The target was a zinc finger domain-containing protein from Micromonospora aurantiaca.

Target sequence: MDRVEERMTEQQAADQVWDALMKLSEIAARSRHQQRELYPLIRQIVDAVVARGVRAPGTGLFVPCPVCNAMVGQRCITIPGHILHDSIHPERVELCKETIGR

Starting binder sequence: LGKFSKYINGKYIKLFYKLLKKSKLDNFIKNVFKNTFNKYIKLQDEAYDEMDEEELILSKEWVKTFIKAFRAMRKAAGEYYDEDEEDLDDDQ

Structure prediction before any mutation:
């Protein structure tokens, strides 16, 4: 019940990085006047973090969903005719790759 | 002395540069975070007079969250420290 602390700490730190980056992207999505200037900044950080071996599990959460309009950080909801993979629409994953990188 | 920099009291700017100086992260990651931070602050300083209250609040939250991301990167790299986390929860 207790001896996973060191592994959880490394995973917790990685999760904290991605949680913070998703919040930056959420704010960018809500910034009507600056979106186009903020996303490139987030992309640069994401690229650097990935280059350091901290890879985001489950992409797609960094952008609003183009199918169901789920907000950044929120899981998708079911829409008839659209497949959900782990509560994320594939269309959202593709948009995320285009918006903040591969 | 930009207007956005004054709005956030310069506290978070000083905090970020203090963390940056103390960090043993490699120069690649430190330079990316530093350059991104500087671009963001410049952008907000240039747009300050056009931002309404909601945008100002969001912009300040962005700075706080950015610093949290850098702290988390330090933790992921094994740089554990006793920092004053209340500095980020303090909006005054």
């Amino acid at each position: 019940m207790d001896r996973v602390e060191e592994r959880m700490t490394e995973q917790q730190a990685a999760d904290q990085v991605w949680d913070a980056l998703m919040k930056l992207s959420e704010i960018a999505a809500r910034s009507r006047h600056q979106q186009r200037e903020l996303y490139p900044l987030i992309r640069q950080i994401v690229d650097a973090v990935v280059a350091r071996g901290v890879r985001a599990p489950g992409t797609g959460l960094f952008v609003p969903c183009p199918v169901c309009n789920a907000m950044v950080g929120q899981r998708c909801i079911t829409i008839p005719g659209h497949i959900l993979h782990d509560s994320i629409h594939p269309e959202r994953v593709e948009l995320c790759k285009e918006t903040i990188g591969r | 002395l930009g207007k956005f920099s004054k709005y956030i009291n310069g506290k978070y700017i000083k905090l970020f540069y203090k963390l940056l100086k103390k960090s043993k992260l490699d120069n690649f990651i430190k330079n990316v975070f530093k350059n991104t931070f500087n671009k963001y602050i410049k952008l907000q300083d240039e747009a300050y007079d056009e931002m309404d209250e909601e945008e100002l609040i969001l912009s300040k939250e962005w700075v706080k969250t950015f610093i949290k991301a850098f702290r988390a990167m330090r933790k992921a790299a094994g740089e554990y420290y006793d920092e004053d986390e209340e500095d980020l929860d303090d909006d005054q």

All structures and binding effects here, however plausible, were computed rather than measured.

## Round 1: F66R/A76T

F66R/A76T rendered the binder far less potent in the prediction. The binder's F66 had rested against the target's L24 and I45, and its A76 against the target's A13. The variant could not be placed reliably, so there were no new contacts to read. A charged arginine among those oily side chains was a plausible cause, although the two changes were not separated. We kept the starting design.

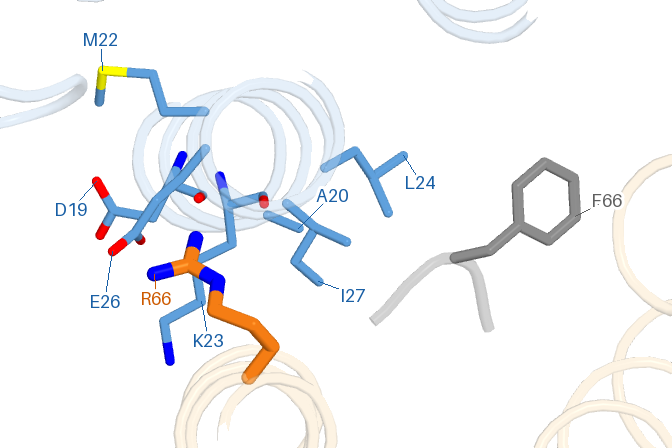
F66R, with the variant laid onto the earlier pose near target A20, K23, L24 and I27; the old side chain is gray, the new one orange and the target's residues blue. Each close-up shows one of several predicted models, with close polar atoms joined by dashes; some don't hold up in repeat predictions, and the text doesn't count them.

## Round 2: S59A/W62K

With S59A/W62K, predicted affinity fell sharply relative to the starting design. The binder's S59 had only grazed target Q34, but W62 had lain on target L24 and I27 and made a hydrogen bond to the L24 backbone. Again, no dependable pose emerged. Trading a broad ring for a charged lysine on a nonpolar surface seemed the likelier culprit, and we left both changes behind.

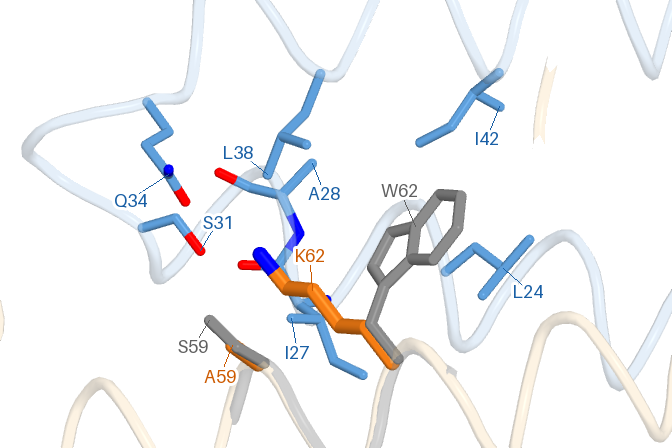
S59A/W62K, with the variant laid onto the earlier pose near target L24, I27, Q34, L38 and I42.

## Round 3: T65I/A76L

The binder with T65I/A76L was a stronger predicted hit than the starting design. Its I65 met the same target residues as the threonine had, A20, K23 and L24, now without a hydroxyl in that largely nonpolar spot. Where A76 had reached only target A13, leucine extended to E10, A14 and V54 too. Either change could have helped by burying more nonpolar surface. Together they became the best design so far.

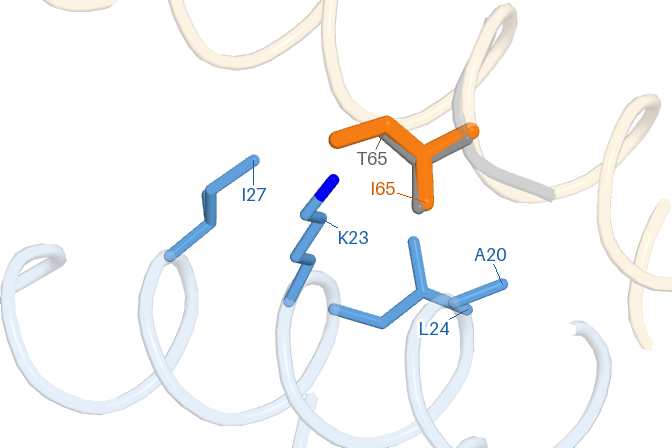
T65I beside target A20, K23, L24 and I27.

## Round 4: A47R/A77M

Predicted affinity following A47R/A77M turned out essentially unchanged. The binder's R47 leaned on target Q34, which alanine had hardly reached, while M77 only brushed target R52 and V54. Elsewhere, binder Y80 picked up target E6 and binder K75 left target A13. Longer side chains at these edges apparently added little, and we did not keep them.

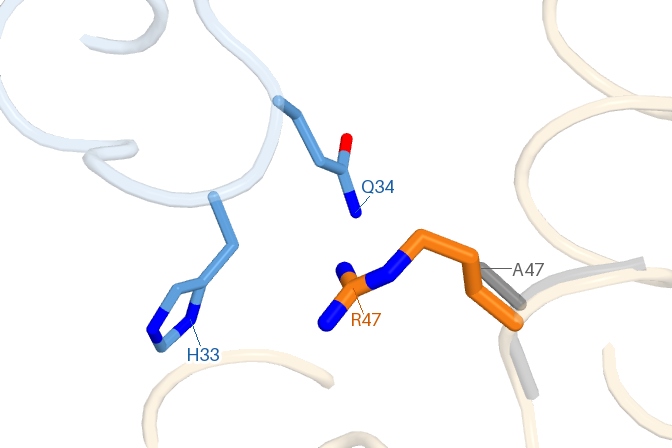
A47R near target H33 and Q34.

## Round 5: L58S/M73V

The L58S/M73V form was predicted to grip the target about as tightly as the best design so far. Serine gave up the binder's L58 contact with target R30 and just skimmed I27. Valine retained the M73 contact with target V17 but lost V49. New contacts, from binder L43 to target Q34 and a salt bridge from binder D52 to target R32, may have compensated. Neither change went forward.

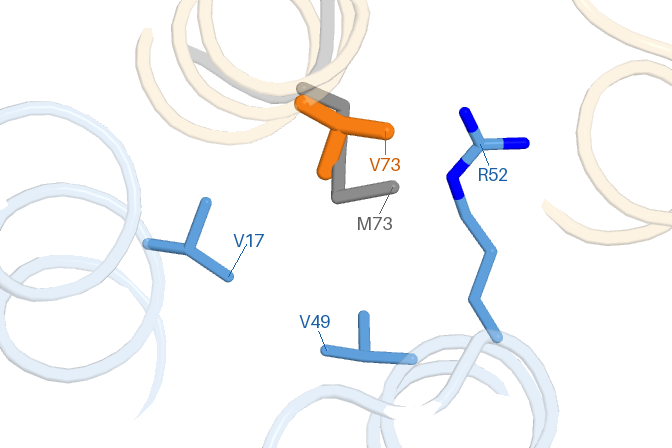
M73V with target V17, V49 and R52.

## Round 6: Q44M/E55S

The predicted outcome for Q44M/E55S, against the best design so far, was a wash. The binder's Q44 had formed a hydrogen bond with target Q34, and methionine simply rested there. Binder E55 had bonded to target H33, while serine found no lasting partner. These bonds to a target loop seemed dispensable, perhaps because water could satisfy the same groups. We set the pair aside.

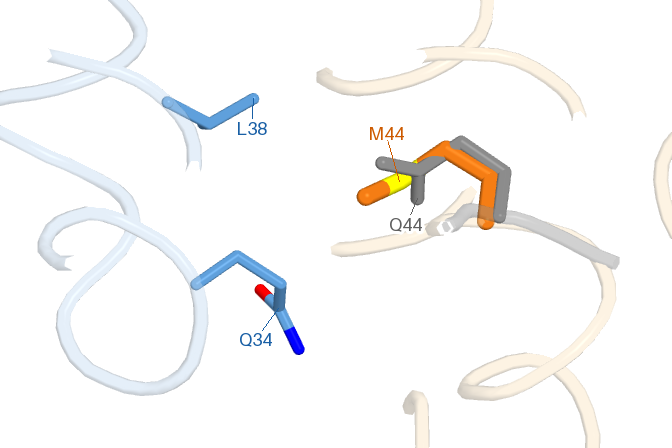
Q44M beside target Q34 and L38.

## Round 7: W62F/K75R

W62F/K75R left the binder neither more nor less potent in the prediction. Phenylalanine could not make tryptophan's hydrogen bond to the target's L24 backbone, but it still covered L24 and I27 and reached I42. At binder position 75, arginine traded lysine's contact with target A13 for a hydrogen bond to Q16. Binder V32 and F66 slipped off target Q44 and L24, respectively. A nonpolar ring at 62 appeared sufficient here, though we did not adopt the variant.

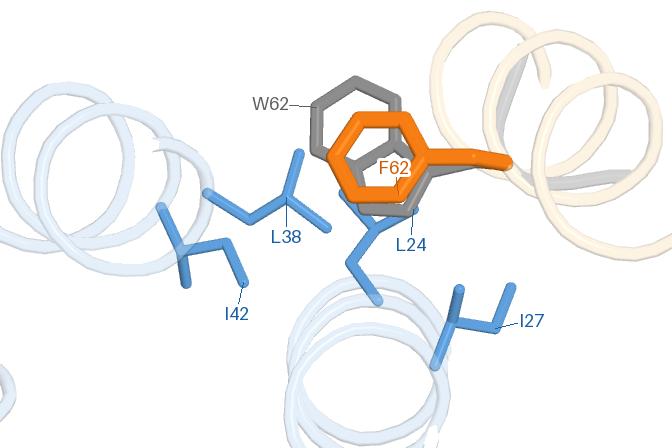
W62F among target L24, I27, L38 and I42.

## Round 8: M73S/L76Q

For M73S/L76Q, computed affinity roughly matched that of the best design so far. The binder's M73 had sat on target V17 and V49, which serine scarcely reached. Glutamine at 76 kept leucine's contacts with target A13, A14 and V54, losing E10. Binder F66 also left target L24, and K75 left A13. The tolerance of polar side chains suggested that neither position strictly needed an oily one. M73 and L76 stayed.

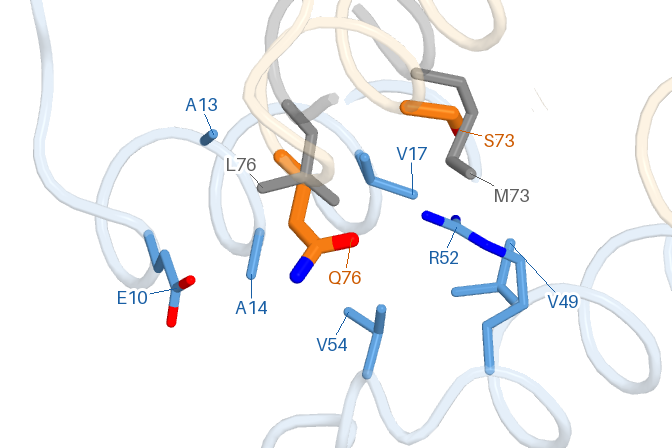
M73S/L76Q near target A13, A14, V17, V49 and V54.

## Round 9: F28L/F33W

The binder with F28L/F33W was a comparable hit to the best design so far, as modelled. Leucine lost the hold that binder F28 had on target A48 and A51, while W33 lay on target I45 as F33 had. The binder's D26 lost its salt bridge to target R52, its I29 left A48, and its M73 shifted from V17 to R52. The contacts did not explain why so much loss cost so little. We retained both phenylalanines.

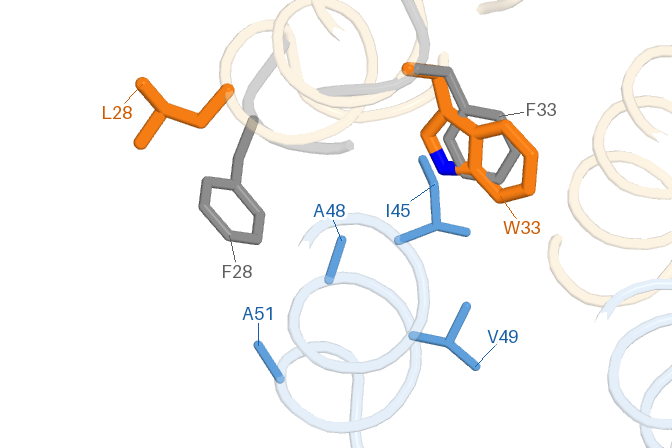
F28L/F33W beside target I45, A48, V49 and A51.

## Round 10: A47K/L76I

After A47K/L76I, predicted affinity came out about the same. The binder's K47 only grazed target E37, much as alanine had grazed Q34. Isoleucine at 76 preserved the contacts with target A13, A14 and V54 but not E10, and binder K75 exchanged target A13 for a hydrogen bond to Q16. As with glutamine, reaching E10 seemed optional. The best design so far stood.

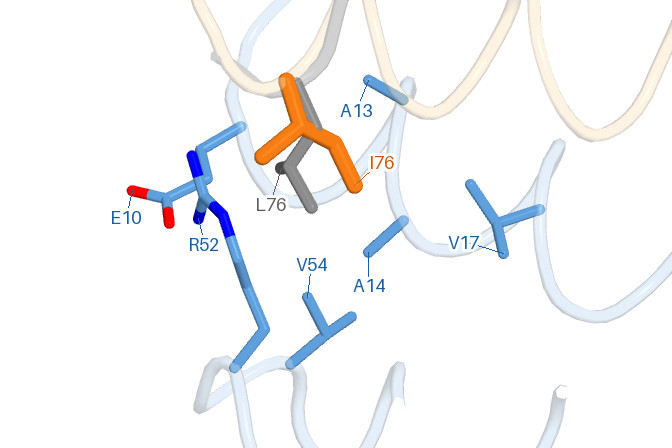
L76I near target E10, A13, A14 and V54.

## Round 11: E55D/W62F

The E55D/W62F form was expected to hold the target just as tightly as the best design so far. The shorter aspartate lost the binder's hydrogen bond to target H33. F62 again covered target L24, I27 and I42 without the backbone bond, and binder F66 lost touch with L24. In this setting, covering the nonpolar patch seemed to matter more than either hydrogen bond. We carried neither change forward.

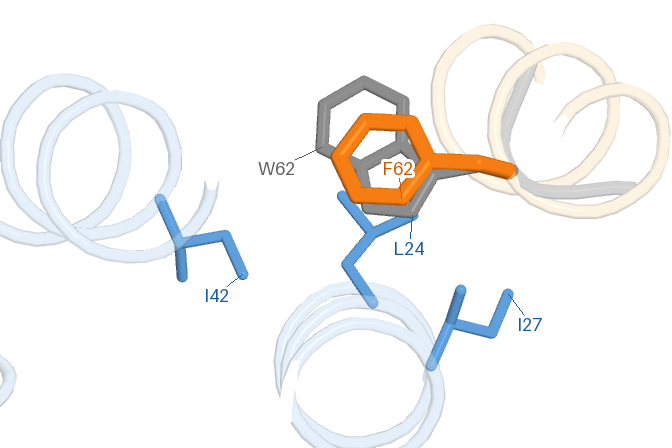
W62F against target L24, I27 and I42.

## Round 12: L58K/A69K

For L58K/A69K, the predicted result was a large loss against the best design so far. The binder's L58 had leaned on target R30, and its A69 had lightly touched target V17, A20 and L21. No trustworthy pose was found for the variant. Since serine had been tolerated at 58, losing leucine was an unlikely explanation. Lysine there might have repelled R30, or lysine at 69 might have forced bulk and charge into a tight nonpolar space. We dropped both.

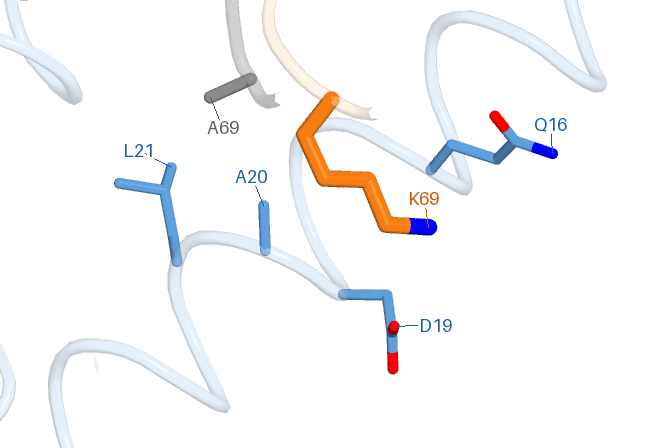
A69K near target Q16, D19, A20 and L21.

## Round 13: E55D/A77F

E55D/A77F made the binder no more and no less potent, by prediction. Aspartate once more lost the bond to target H33. The binder's F77 settled against target R52, which alanine had only brushed, while binder K75 left target A13. An aromatic ring can pair well with arginine, but this combination brought no net benefit and was not kept.

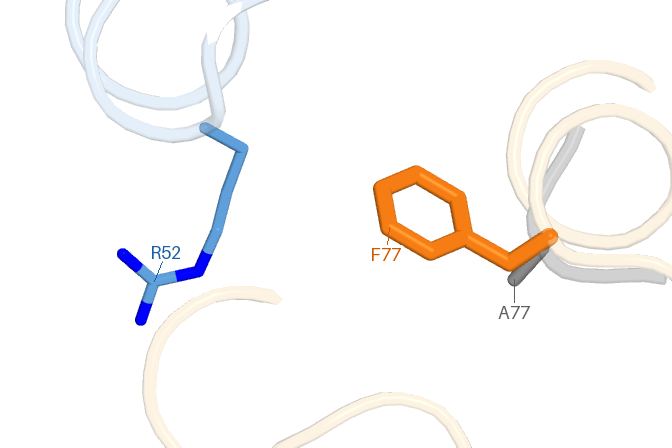
A77F beside target R52.

## Round 14: Y40V/D90A

With Y40V/D90A, predicted affinity rose above that of the best design so far. The binder's Y40 had touched target L38 and L41, and valine kept only L41. Binder L43 now reached target L38, E55 rested on H33, and L58 reached I27, while binder V32, F66 and K75 lost contact with target Q44, L24 and A13, respectively.

Removing the bulky tyrosine may have let the neighboring side chains settle closer. Binder position 90 had no lasting target contact before or after, but an indirect effect of removing its charge could not be excluded. This variant became the best design so far.

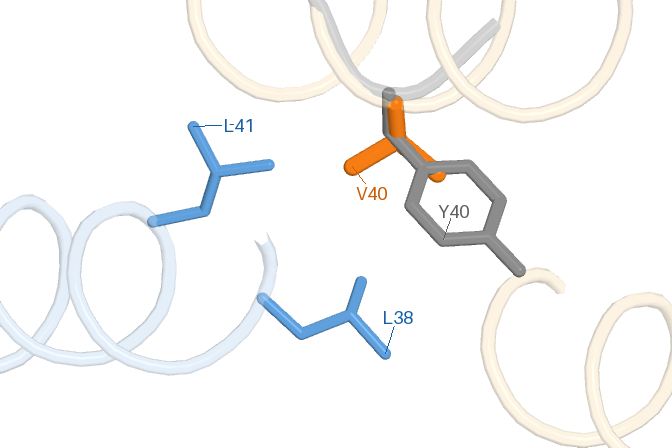
Y40V beside target L38 and L41.

## Round 15: T36Q/W62F

The binder with T36Q/W62F was a much weaker predicted hit than the best design so far. Its Q36 kept threonine's contacts with target L41 and I45 and added target Q44. F62 covered target L24, I27, L38 and I42 as tryptophan had, minus the backbone bond. Binder V32 even gained target I45, and F66 regained L24.

The contacts alone did not explain the drop. W62F had been tolerated twice, so suspicion fell on the longer, polar glutamine against L41 and I45, although W62F might have behaved differently alongside V40. We kept T36 and W62.

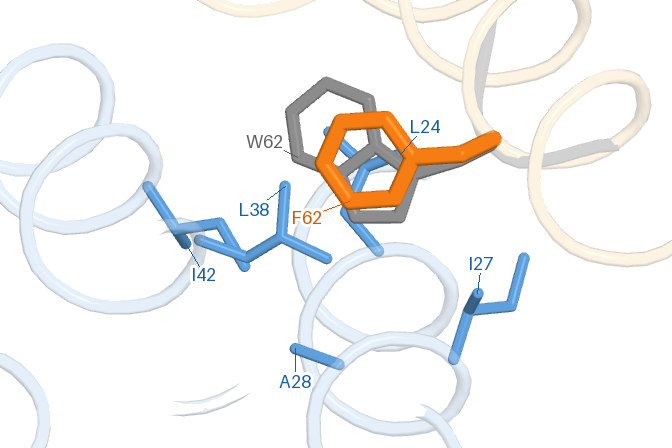
W62F among target L24, I27, A28, L38 and I42.

## Round 16: Q44L/F66V

Computed affinity following Q44L/F66V proved about level with the best design so far. Leucine lost the binder's hydrogen bond to target Q34 and hardly touched it, while V66 sat on target L24 instead of phenylalanine's I45. Binder V32 gained target Q44, M51 gained Q34, and L76 lost V54. Set beside the arginine variant, this suggested that position 66 needed nonpolar character more than a ring. We did not adopt the pair.

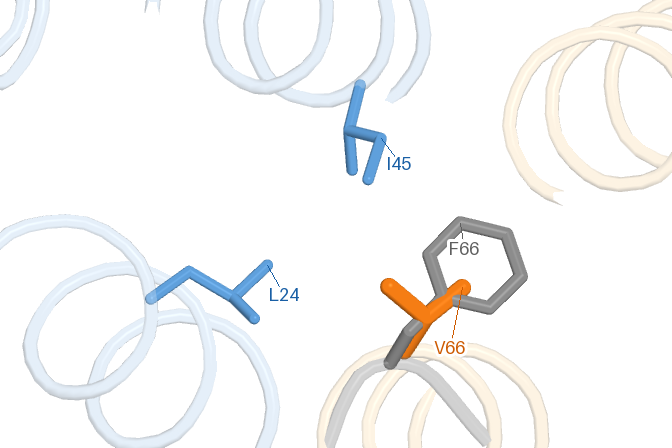
F66V near target L24 and I45.

## What the predictions favored

The best design overall came from round 14 and carried Y40V/T65I/A76L/D90A. It had a confidently modelled interface and was predicted to bind far better than the starting design.

Final binder sequence: LGKFSKYINGKYIKLFYKLLKKSKLDNFIKNVFKNTFNKVIKLQDEAYDEMDEEELILSKEWVKIFIKAFRAMRKLAGEYYDEDEEDLDADQ

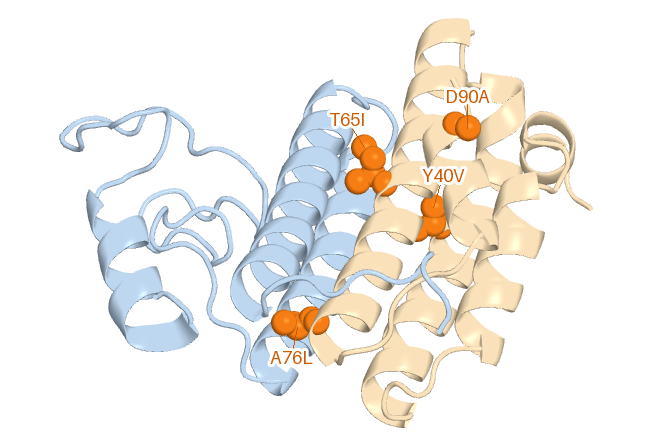
The whole final complex, with the target pale blue, the binder pale orange and the side chains that differ from the start as orange spheres.

The predictions favored nonpolar cover of the target's helices, supplied by two binder helices. On one, binder F33, T36, V40 and L43 lined target L38, L41 and I45, with compact side chains favored at 36 and 40. On the other, the favored residues were an aromatic ring at 62, preferably tryptophan, over target L24, I27, L38 and I42, isoleucine at 65 against A20, K23 and L24, and a nonpolar side chain at 66. Leucine at 76 covered target A13, A14 and V54, where isoleucine and glutamine were also tolerated.

Binder positions 28, 47, 73, 75 and 77 were forgiving, and the hydrogen bonds from 44 and 55 appeared optional. Because changes came in pairs, individual preferences remained inferences. With that caution, the predictions favored avoiding lysine at 58, a long polar side chain at 36 and, above all, positive charges at 62, 66 and 69, where the binder faced the target's nonpolar surface.